The target is a DUF3368 domain-containing protein from Salinibacter ruber, possibly just one domain of it. Its binding site is a mostly helical surface with adjoining loops, mixing hydrophobic side chains with histidines and charged residues.

Target sequence: MTVVCDTSPLLLLARADRLHLLCALYSTVVVPDDVLQEIRVQQDTPARDIQAYTEHPHVQRMEARDEMLREVEETMGAGERAAIAIARDLGADLVVLDDERGRKEARRHGLNVTGATGVLIEAKERALVSSMRSELDRLVEAGLWIDEGRPAGRPCDRVLREYGE

The starting design is an 87-residue minibinder: SPDEEHRRLLRILALTLFALVDAVVQAADAGDAEAYRKRSEALAENLEDTAQLVPDPEKRARLRKAGAEFLADPGKREPLREAIREL

All structures here, and all verdicts on whether a change helps, hurts or leaves binding alone, come from computation rather than measurement.

Binder helix 1 supplies most of the starting interface. Its early turns lie against target residues from Arg48 to His56, its middle crosses target Asp17, His20 and Ala24, and its far end reaches the target loop at Ala127 and Leu128. Each variant is built on and compared with the best design so far, which I call the template.

T16A is predicted to diminish binding sharply. Binder Thr16 sits midway along helix 1 against target Ala24, and alanine removes its hydroxyl and a methyl group. That may loosen the fit in this background, but the variant has no reliable docking arrangement to inspect. The starting design remains the template.

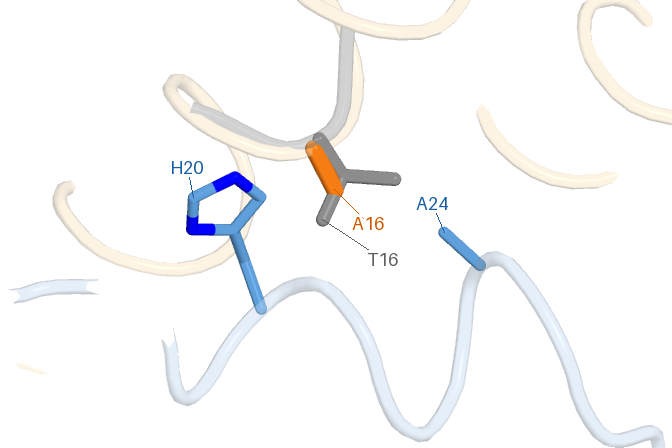
T16A, with the old side chain in gray, the new one in orange, and target His20 and Ala24 in blue. These views use one predicted model apiece and draw its polar contacts as dashes; the text follows the consensus of the predictions, so the two can differ.

L15H, one position earlier, ranks about the same. Histidine rests against target His20 as leucine does, and binder Thr16 gains a hydrogen bond to that residue's backbone. The position seems to tolerate a polar side chain, but the change is not kept.

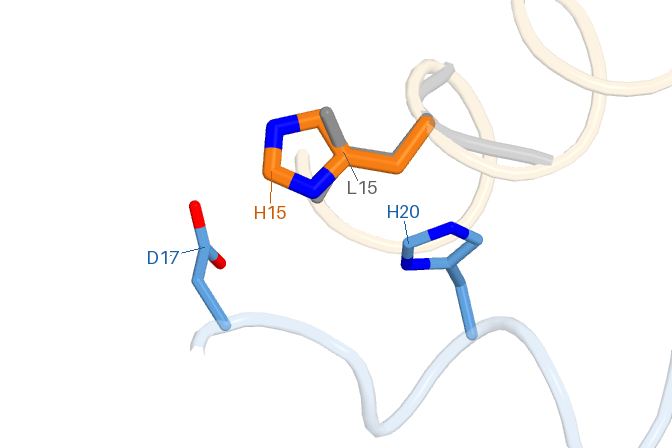
L15H beside target Asp17 and His20.

Combining R8H and L15K in helix 1 gives a variant that ranks worse. Binder Arg8 lies along target Arg48 and Ala52 and forms a salt bridge with target Asp49, whereas histidine offers only a hydrogen bond to that aspartate. Binder Lys15 keeps the contact with target His20 and adds a salt bridge to target Asp17. The loss at position 8 may outweigh this gain, though the pair cannot separate the effects. Both changes are dropped.

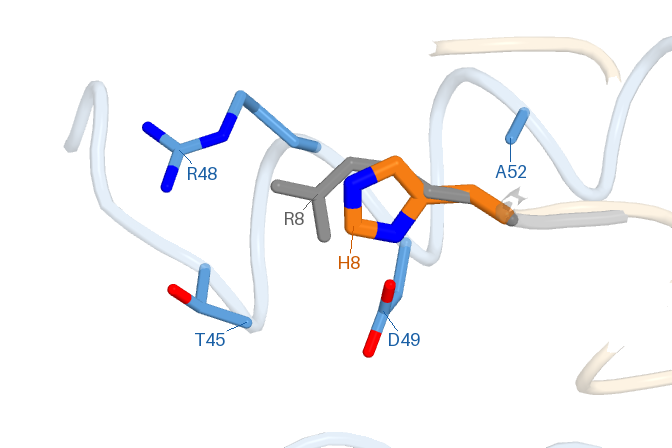
R8H among target Thr45, Arg48, Asp49 and Ala52.

Q52R, in helix 2, is predicted to boost binding. Neither glutamine nor arginine makes a lasting target contact here, although binder Arg39 now leans on target Arg126. The contacts do not really explain the gain, which may be indirect. This variant becomes the template.

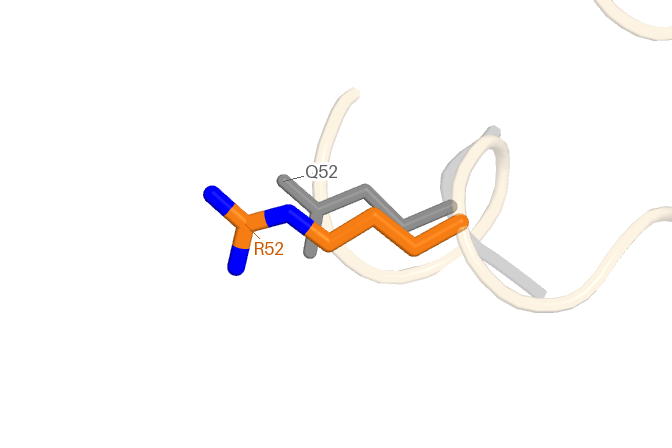
Q52R, with no target residue near enough to be drawn.

Together, E4V and L9G rank far worse and are discarded. In helix 1, binder Glu4 has no consistent partner, while Leu9 nestles among target Ala52, Tyr53, Glu55 and His56. The variant cannot be placed on the target with confidence. Glycine removes that packing and tends to destabilize helices, making it the likelier cause, but valine is also a weaker helix former than glutamate.

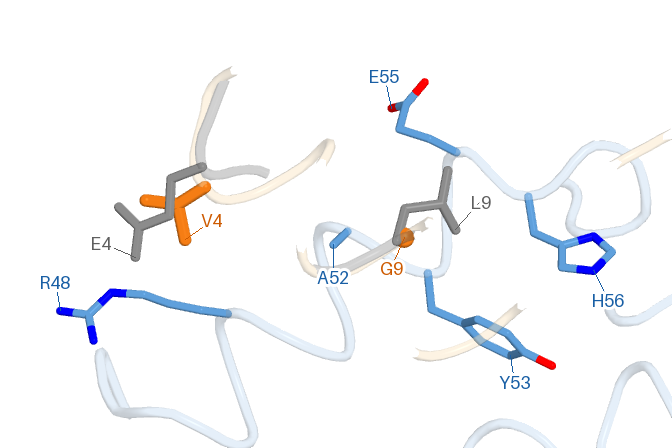
L9G and E4V laid onto the template's pose, with target Arg48, Ala52, Tyr53, Glu55 and His56.

With E5H, predicted binding falls steeply. Binder Glu5, early in helix 1, touches target Ala52 and sits close to target Glu55, so removing its negative charge might look helpful. However, the binder is modelled in a different pose, with His5 only grazing target Val140. A nearby like charge is thus weak grounds for replacing a residue, and Glu5 stays.

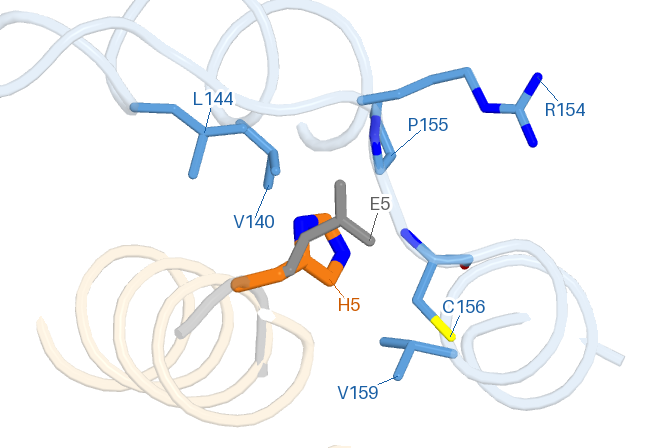
E5H with the old binder laid onto the new pose, near target Val140, Leu144, Arg154, Pro155, Cys156 and Val159.

R8F ranks far worse, so the template keeps its arginine. Phenylalanine avoids the like charge of target Arg48, but it cannot form the salt bridge with target Asp49, and no dependable pose emerges. Along with the earlier histidine variant, this suggests that binder position 8 benefits from a long, positively charged side chain.

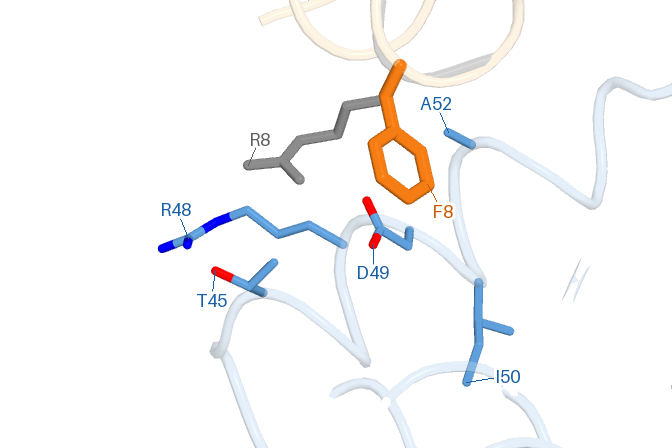
R8F laid onto the template's pose, with target Thr45, Arg48, Asp49, Ile50 and Ala52.

The pair L9M and R39Y is predicted to diminish binding greatly. Methionine replaces the branched binder Leu9 beside target Tyr53 and His56 with a more flexible chain, while tyrosine replaces the helix 2 arginine that touches target Arg126. The resulting placement is too uncertain to show which contact suffers. Neither change is carried forward.

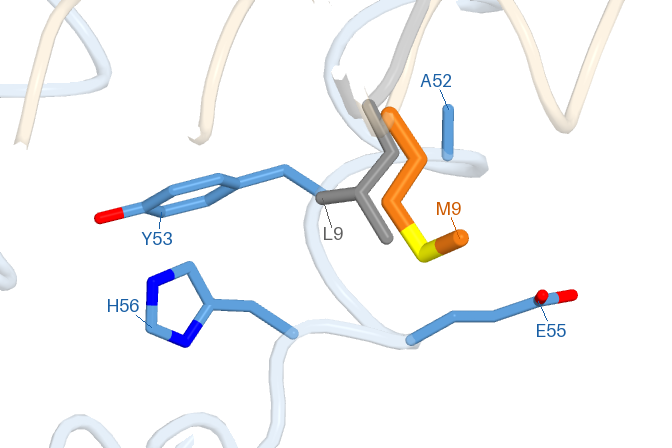
L9M with target Ala52, Tyr53, Glu55 and His56.

D49S, in binder helix 2, ranks better and joins the template. The binder's aspartate touches target Pro57 and hydrogen bonds to target His58, while serine holds on to neither. Lost contacts alone do not explain an improvement. One possibility is that shielding a carboxylate from water here costs more than its hydrogen bond returns.

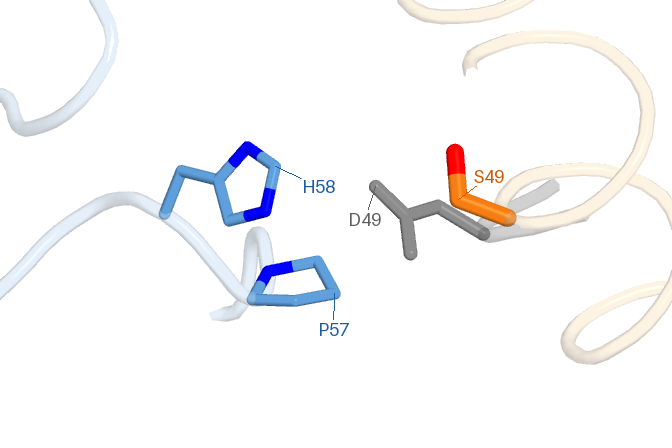
Binder change D49S near target Pro57 and His58.

Q26R brings a large drop in predicted binding and is set aside. Binder Gln26, at the far end of helix 1, rests on target Ala127, and arginine instead hydrogen bonds to that residue's backbone. The contacts give no clear reason for the drop, though extra positive charge in the region of target Arg126 may be unfavorable.

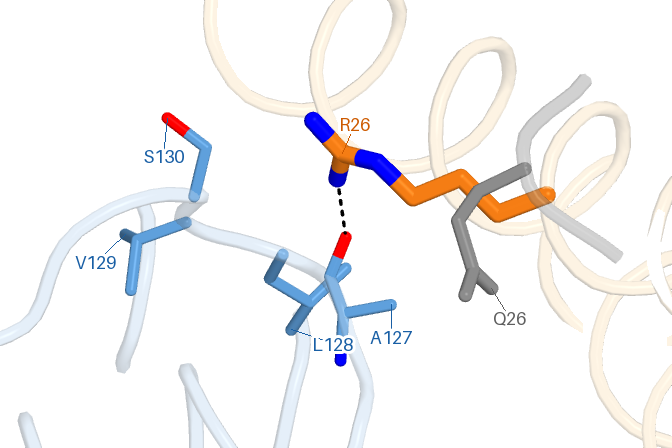
Q26R beside target Ala127, Leu128, Val129 and Ser130.

A variant carrying L20V and A23G ranks far worse. In helix 1, binder Leu20 meets target Leu128 and binder Ala23 meets target Ala127, but their smaller replacements hardly reach that part of the target. Both also favor helices less. Poorer packing and a less stable helix are plausible causes, with neither change singled out, and the template is unchanged.

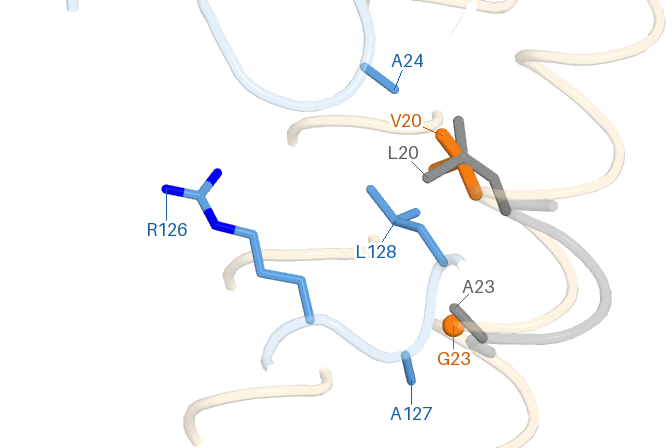
A23G and L20V with target Ala24, Arg126, Ala127 and Leu128.

L13M with L15Q, also in helix 1, is predicted to boost binding. Binder Met13 preserves the leucine's contact with target His56. Binder Gln15 still lies against target His20 and adds hydrogen bonds to the side chain and backbone of target Asp17. An amide can both donate and accept hydrogen bonds, which probably suits this polar spot, but methionine may contribute too. Both changes enter the template.

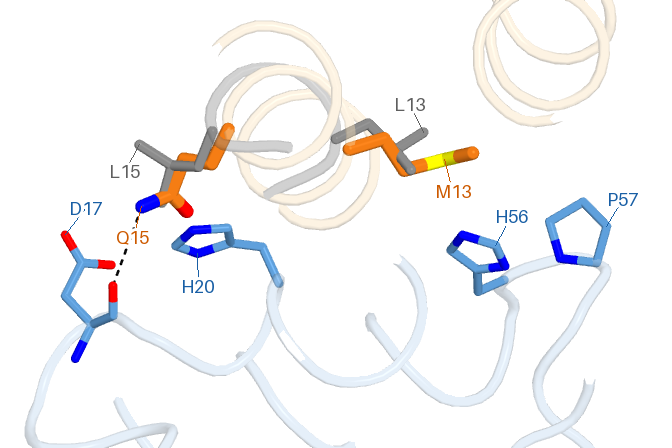
L15Q and L13M with target Asp17, His20, His56 and Pro57.

On its own, R39Y ranks far worse and is rejected. Tyrosine keeps the arginine's contact with target Arg126, hydrogen bonds to its backbone and also reaches target Ala127. However, binder Lys38 now sits near target Arg126, and repulsion may offset those additions. Since tyrosine is enough to hurt here, the earlier paired result cannot be pinned on L9M.

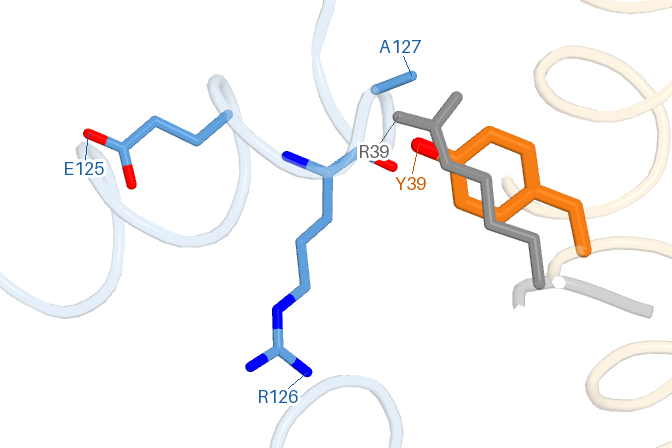
R39Y next to target Glu125, Arg126 and Ala127.

T16A, repeated on the current template, ranks better and is kept. Binder Thr16 touches target Ala24 and hydrogen bonds to the backbone of target His20, whereas alanine only brushes these residues and target Cys23. Meanwhile, binder Leu20 reaches target Ala24 and binder Asn46 hydrogen bonds to the backbone of target Cys23, although binder Leu9 loses target Tyr53. The smaller residue may let the helices settle differently. The same change ranks far worse in the starting design, so its benefit appears to depend on one or more of the changes adopted since.

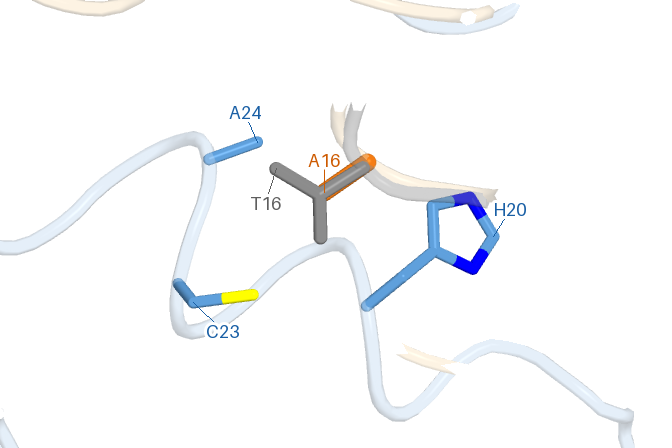
T16A with target His20, Cys23 and Ala24.

M13Y plus A19S, both in helix 1, is predicted to diminish binding. Binder Tyr13 keeps the methionine's contact with target His56, adds a hydrogen bond to it and touches target Pro57, while binder Ser49 gains a hydrogen bond to target His58. Binder Ser19 stays against target Leu128, as alanine does. A hydroxyl beside leucine or the bulk of tyrosine could be responsible, but the contacts do not settle it. Neither change is kept.

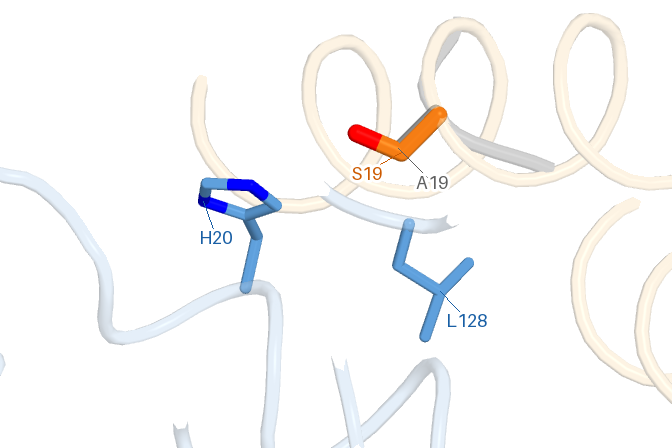
A19S with target His20 and Leu128.

The best design carries L13M, L15Q, T16A, D49S and Q52R, has a confidently predicted interface, and ranks far better than the start: SPDEEHRRLLRIMAQALFALVDAVVQAADAGDAEAYRKRSEALAENLESTARLVPDPEKRARLRKAGAEFLADPGKREPLREAIREL

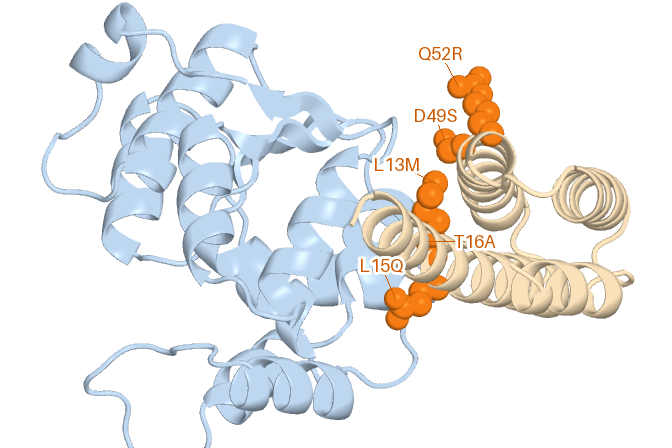
The whole final complex, with the target in pale blue, the binder in pale orange and side chains that differ from the start as orange spheres.

For this target, the predictions favor a binder helix whose chemistry shifts along its length. At the charged end, they favor keeping binder Glu5 against target Ala52 and binder Arg8 paired with target Asp49. Binder Arg11, which is never varied, bridges to target Asp17 and Asp49. Hydrophobic side chains at binder positions 9, 12 and 13 cover the region around target His20, Tyr53 and His56, and glutamine at 15, adopted together with Met13, supplies hydrogen bonds to target Asp17. Further along, binder Ala19, Leu20, Ala23 and Gln26 fit against target Ala127 and Leu128.

On binder helix 2, the favored arrangement has Arg39 and Asn46 hydrogen bonding to the target backbone, with serine at 49 and arginine at 52 making no lasting target contact. Alanine at binder position 16 is favored only in the later background. The predictions argue against aromatic replacements at binder positions 8 and 39, histidine at 5 and arginine at 26. On the evidence of paired changes, they also disfavor glycine or shorter side chains at 9, 20 and 23. An added hydrogen bond is not by itself a reason to expect tighter binding here.